Interviewer: The target is a DUF177 domain-containing protein from a Chlamydiota bacterium, possibly a single domain.

Target: MSSEQVLIDLRNLEGGEQCTLKGVLPPASLALDPSETKQFSVIDYKLEVQKVGESLLVRADIRGEQKNPCRICNKMLVSLIEVFQASEVMPLDDIKGYKVDLTTLIRNLFLVEAFDIVECNSGSCIERNEVENFLKRKRLSSSPFDSLT

Starting minibinder, 93 residues: SELRKFRRYLRRVLRKLDRRSGEPGFEDLYEKNEEFRKLLEKYILKYINGKASLRSAVEEFLEEAEKILGGFSPEEAILIALIFIKLYRIFRN

In silico complex, binder last:
């Protein structure tokens, strides 16, 4: 099951025909560290692919879920990741043969939309004021880098 | 090629972060200000290629970018650091 690939056969795109690919990728397809991979669900995708000149035009819909702790209180949150109708042009210059693997394209589009920081209660974590008052008493650094550890 | 791919995903990341902020910001600045664009690309690539730590790359970028744009708010500086982190996540493999 670790060998899943999203393949398109260029011969099916001759004459300007559009091909639709649908499926599910495991979170291992994101090629992240194991600790990061645990955050993600399976990834649902739908690709509409056509050949235009010496390029593929790909229109992508991608969905998944991500678990992140609230940046304030560490409560675990589930967020919906959604790539809606993303358009990509993929040059075919380096492709050998007639099979093209679109897995990395799905990965990259998905990771653009993935969440780096989340906060519960729609950005208004109940514990925010208490944490902010504590930090003011500790006289913490104002460097933005210190808050991203 | 690879630089064109990097720029395409950088633009997508900037657009994503501007949607979160709710105001026109980093994508428009990147497209219209050549000095900002070149500086941002330089430091992100230094970080991605292992030639600088995250901290040094972001802090040096902010220091130089202040000469172009004036000061950054703390919120803006955090968003800039998130740009670096997200591009590294995409391209480190």

How does it sit?

Designer: Binder helix 1 lies against target E88, L109, V112 and E113. Helix 5 meets the target's stretch from R107 to I117 and reaches its E36, while helix 4 touches its F145. All structures and binding effects here are computed, and none has been tested experimentally. Each variant edits the reference, meaning the best binder so far, and only improvements carry forward.

Interviewer: Binder R12 pairs with target E88 and touches S87, L109 and V112; binder R92 pairs with target E36. What do R12H and R92W do to the predicted interaction?

Designer: They loosen it. Histidine hydrogen-bonds to target E88 but loses S87 and L109, and tryptophan finds no steady partner. Losing both salt bridges probably hurts.

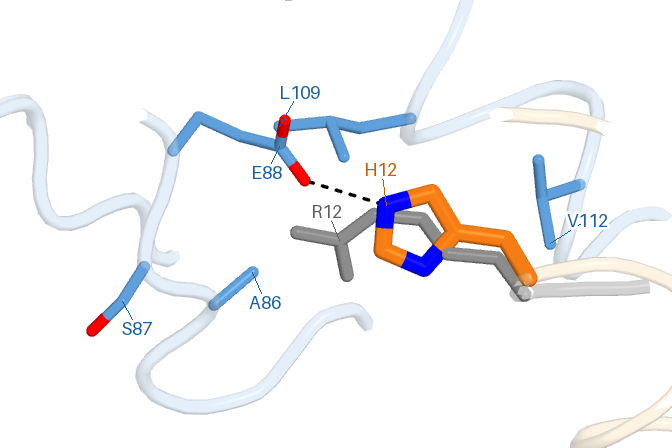
R12H near target S87, E88, L109 and V112, with the old side chain gray, the new orange and target residues blue. These views use one predicted model apiece and draw its polar contacts as dashes; the text goes by what most predictions agree on, which may be fewer bonds.

Interviewer: R8 and R19 form salt bridges with target E88 and E113. Do R8Y and R19Y leave predicted binding unchanged?

Designer: Yes, roughly. Y8 lies against target E88 and hydrogen-bonds to the S87 backbone, perhaps compensating for Y19's lack of contact.

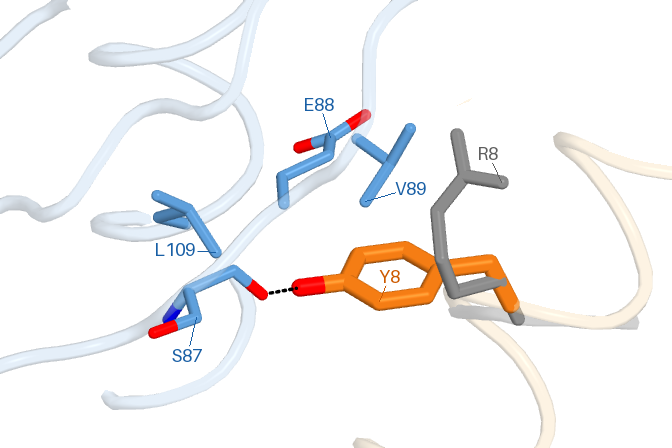
R8Y near target S87 and E88.

Interviewer: S21, in a loop, has no steady contact. Estimate the effect of S21Y.

Designer: It likely improves binding, and becomes the reference. Tyrosine only grazes target I117, but neighboring R20 gains hydrogen bonds to the target backbone at E113 and A114, so the benefit may be indirect.

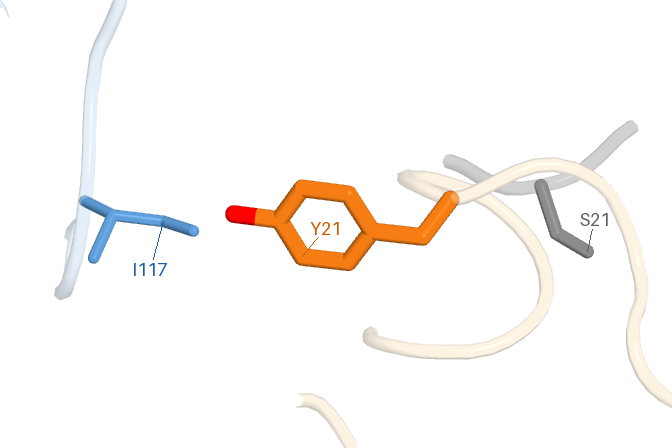
S21Y near target I117.

Interviewer: Besides those bonds, R20 touches target F115; I78 brushes target I117. With only R20E and I78Q different, would modelled binding remain the same?

Designer: Yes, about the same. E20 loses the backbone bonds, while Q78 rests on target I117 and hydrogen-bonds to S147, possibly offsetting that.

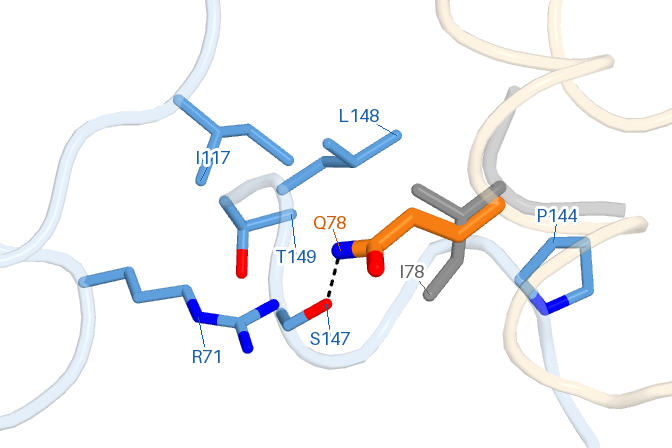
I78Q near target I117 and S147.

Interviewer: L62 has no steady target contact. Assume L62I: is binding predicted to drop?

Designer: No, it should stay level, as suits a conservative swap that leaves this position without a partner.

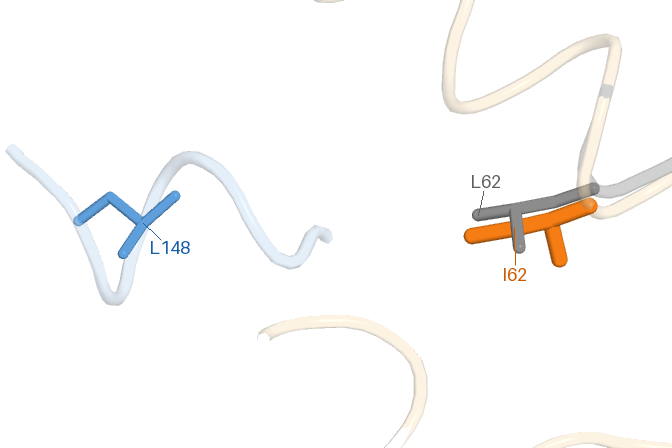
L62I near target L148.

Interviewer: K5 skims target N108, and L82 rests on target D116 and I117. What do K5R and L82A do?

Designer: Nothing notable; the predicted interaction holds. R5 makes no steady contact, and A82 keeps only target D116. Binder I78 now packs against target I117, perhaps covering for the lost leucine.

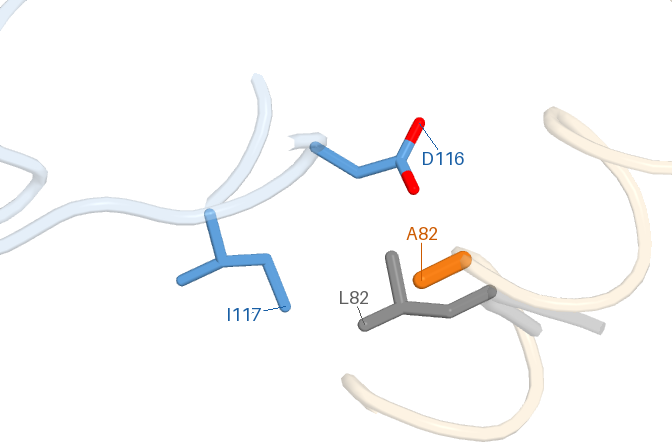
L82A near target D116 and I117.

Interviewer: Y21 grazes target I117, and R92 now pairs with target D33 and E36. Do Y21I and R92V leave predicted binding unchanged?

Designer: No, it falls sharply. Neither replacement holds a contact, and R20 loses its backbone bonds. Valine cannot complement the acidic patch, though removing tyrosine may matter too.

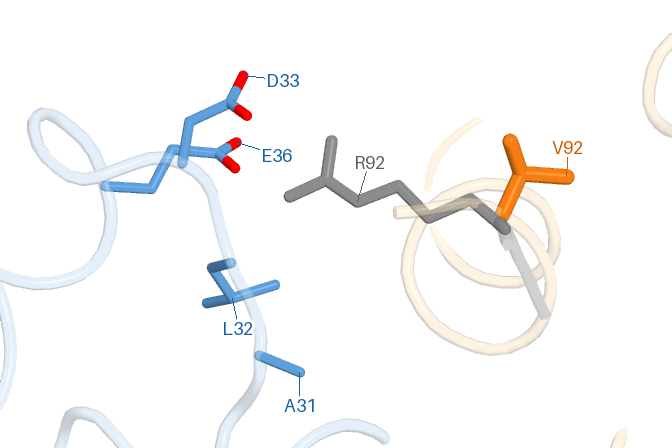
R92V near target D33 and E36.

Interviewer: R12 pairs with target E88, and R55 lies against target F145. Estimate the effect of R12E with R55T.

Designer: They likely impair binding severely. E12 retains only target V112, and T55 loses F145. Putting an acid beside target E88 plausibly causes repulsion.

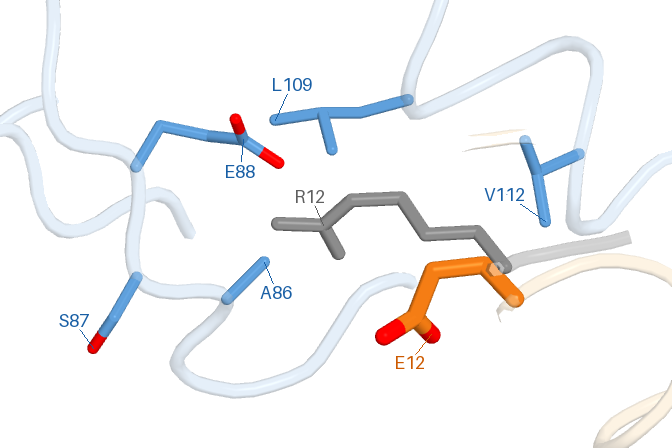
R12E near target E88 and V112.

Interviewer: K16 pairs with target E113; I90 touches target N108 and bonds through its backbone to R107. With only K16Y and I90E different, would modelled binding remain the same?

Designer: No, it would decrease greatly. No reliable pose emerges, so contacts cannot explain it. Burying a charge at 90 is one possibility, crowding at 16 another.

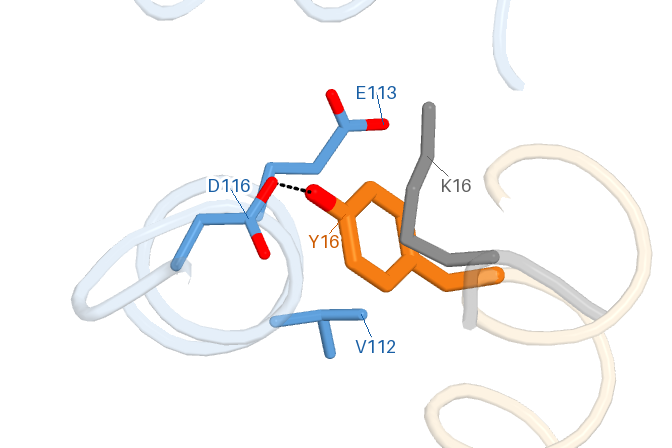
K16Y near target V112, E113 and D116.

Interviewer: R20 bonds to the target backbone, and R89 pairs with target E36 and D116. Assume R20G and R89G: is binding predicted to drop?

Designer: Yes. G20 loses its contacts, and G89 keeps only its backbone bond to target R107. Glycines may also destabilize both helices.

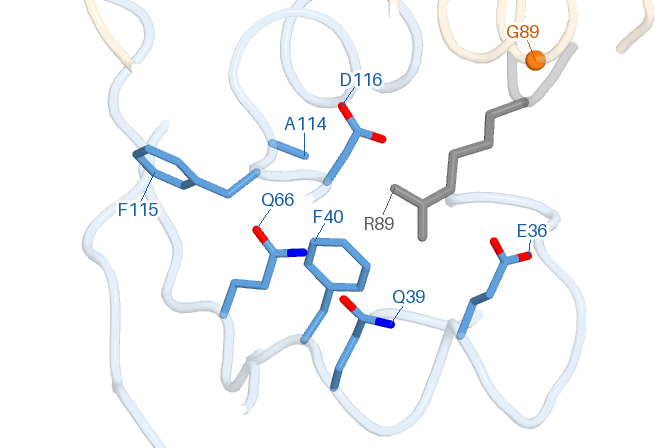
R89G near target E36 and D116.

Interviewer: K16 pairs with target E113, while R20 touches target E113, A114 and F115. What do K16S and R20K do?

Designer: They tighten the predicted interaction, giving a new reference. S16 hydrogen-bonds to target E113, and K20 forms salt bridges with both E113 and D116. Positive charge may be better placed at 20, but the edits aren't separated.

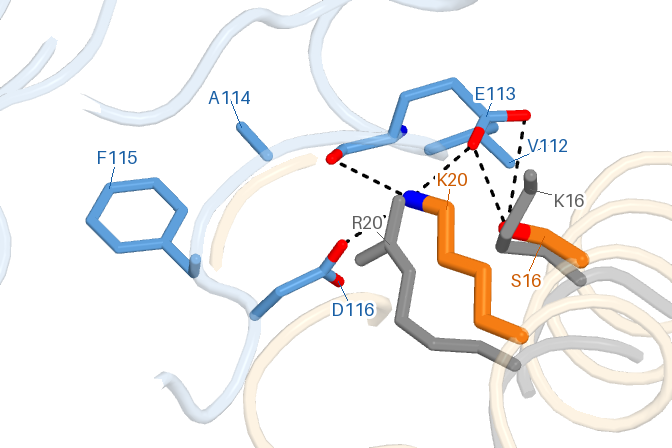
R20K and K16S near target E113 and D116.

Interviewer: Y9 covers target N108, L109 and V112, and S16 bonds to target E113. Do Y9R and S16T leave predicted binding unchanged?

Designer: No, it goes down steeply. R9 merely brushes target N108, and T16 trades its hydrogen bond for contact with V112. That largely greasy patch probably prefers the ring.

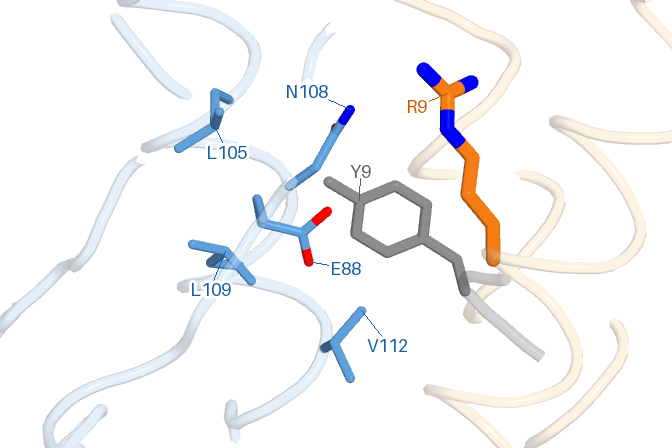
Y9R near target N108, L109 and V112.

Interviewer: From those same contacts, estimate Y9K with S16T.

Designer: They likely impair binding badly. K9 holds no contact, T16 again touches target V112, and the binder shifts. Both variants include S16T, so tyrosine's loss can't take all the blame.

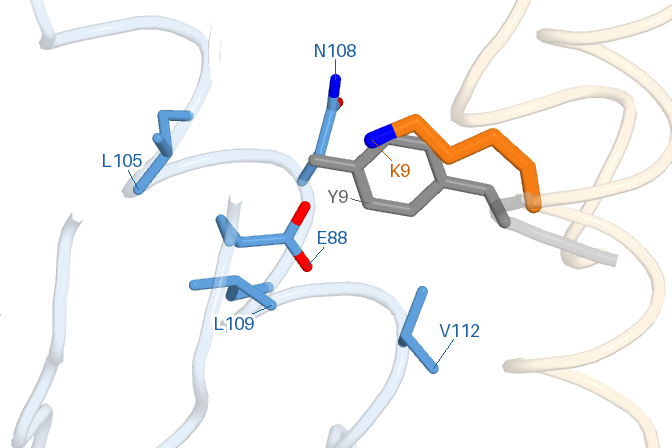
Y9K near target N108, L109 and V112.

Interviewer: K20 pairs with target E113 and D116, and R92 with target D33 and E36. With only K20E and R92K different, would modelled binding remain the same?

Designer: No, it would decrease a lot. E20 just grazes target F115, and K92 loses both partners despite its charge. Repulsion at 20 is plausible, but glutamate was tolerated there in an earlier variant, so arginine's reach at 92 may matter.

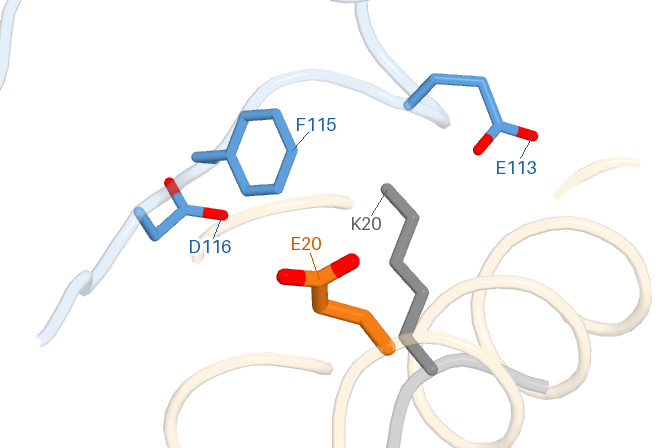
K20E near target E113, F115 and D116.

Interviewer: L54 touches target F145; K86 pairs with target D116 and bonds to the V112 and A114 backbone. Assume L54I and K86E: is binding predicted to drop?

Designer: Yes, it is. I54 loses target F145, and E86 only rests on F115. Glutamate cannot donate hydrogen bonds to backbone carbonyls as lysine does, which probably contributes.

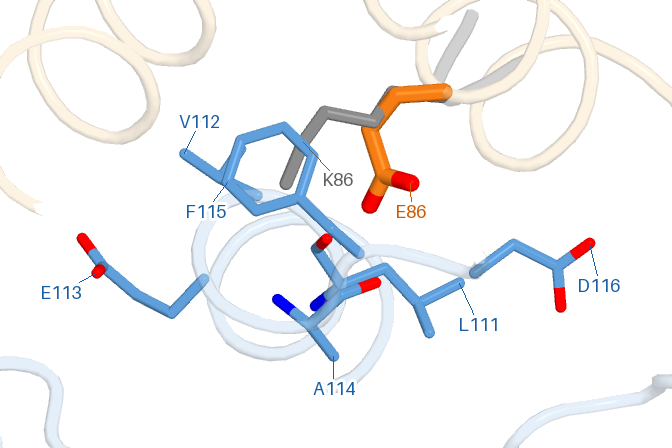
K86E near target V112, A114, F115 and D116.

Interviewer: S16 bonds to target E113, and L54 touches target F145. What do S16A and L54M do?

Designer: They loosen the predicted interaction. M54 keeps target F145, but A16 only touches V112, and binder K20 loses its bridge to target D116. Serine's hydroxyl may help organize this cluster.

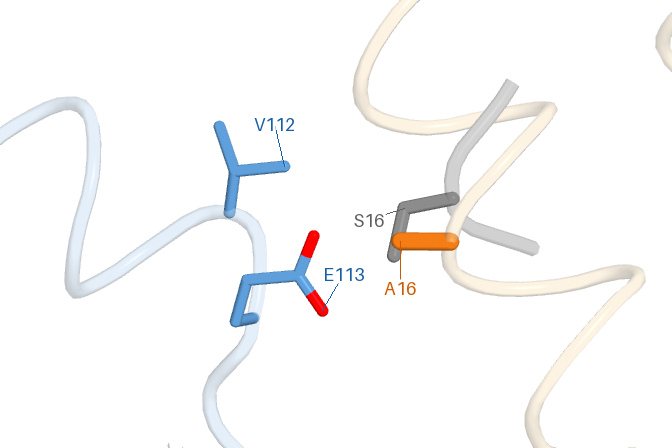
S16A near target V112 and E113.

Interviewer: R12 touches target S87, E88, L109 and V112; R89 pairs with target E36 and touches L32, R107 and F115. Do R12K and R89I leave predicted binding unchanged?

Designer: No, it goes up, and this becomes the reference. Both salt bridges disappear, but K12 keeps its other contacts, I89 holds target R107 and F115, and binder Y9 gains a hydrogen bond to target E88. Isoleucine may suit the aromatic neighbor, though neither edit is isolated.

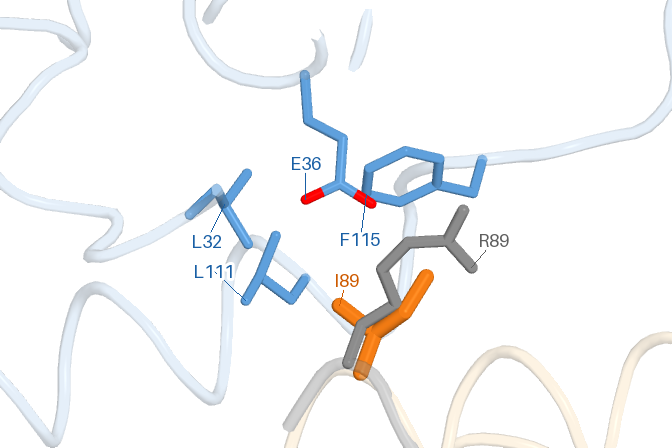
R89I near target L32, E36 and F115.

Interviewer: K20 pairs with target E113 and D116, and R92 with target E36. Estimate K20I with R92Y.

Designer: They likely impair binding greatly. I20 lies against target F115, and Y92 has no steady partner. Hydrophobic contact apparently cannot replace those charge pairs.

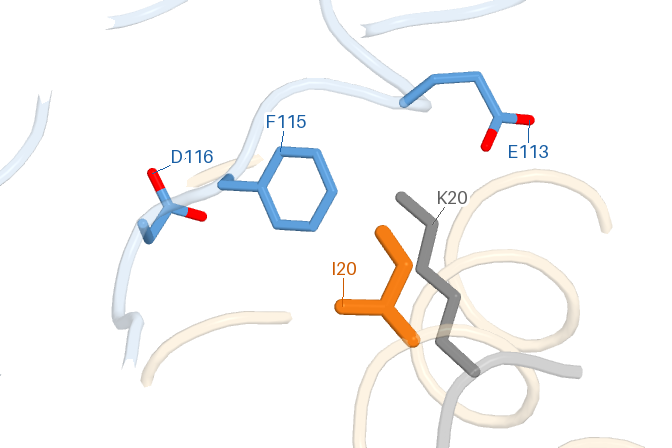
K20I near target E113, F115 and D116.

Interviewer: Which design comes out best?

Designer: The one carrying R12K, K16S, R20K, S21Y and R89I. It is predicted to bind far better than the start, with a confidently modelled interface.

Final sequence: SELRKFRRYLRKVLRSLDRKYGEPGFEDLYEKNEEFRKLLEKYILKYINGKASLRSAVEEFLEEAEKILGGFSPEEAILIALIFIKLYIIFRN

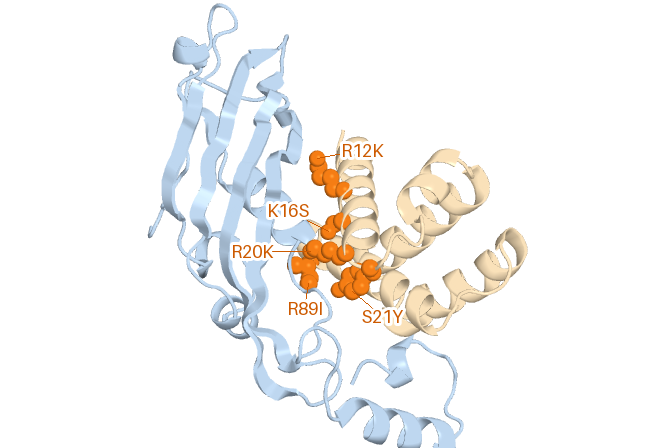
The final complex, with the target pale blue, the binder pale orange and changed side chains as orange spheres.

Interviewer: What does this target want from a binder?

Designer: The predictions favor hydrophobic cover flanked by well-placed positive charges. Binder Y9, V13 and I90 gather around target V112, I89 meets target F115, and L54 meets target F145. Tyrosine is favored at 21, where it finally hydrogen-bonds to the target's I117 backbone.

For the target's acids and backbone, they favor lysine at 20 and 86, arginine at 92 and a small hydroxyl, serine, at 16. Position 12 suits a long, basic side chain, even without a salt bridge.

They disfavor charges at 9, acids at 12, 86 and 90, glycines at 20 and 89, and replacing R92. Most of that evidence comes from paired edits, so each position's share remains an inference.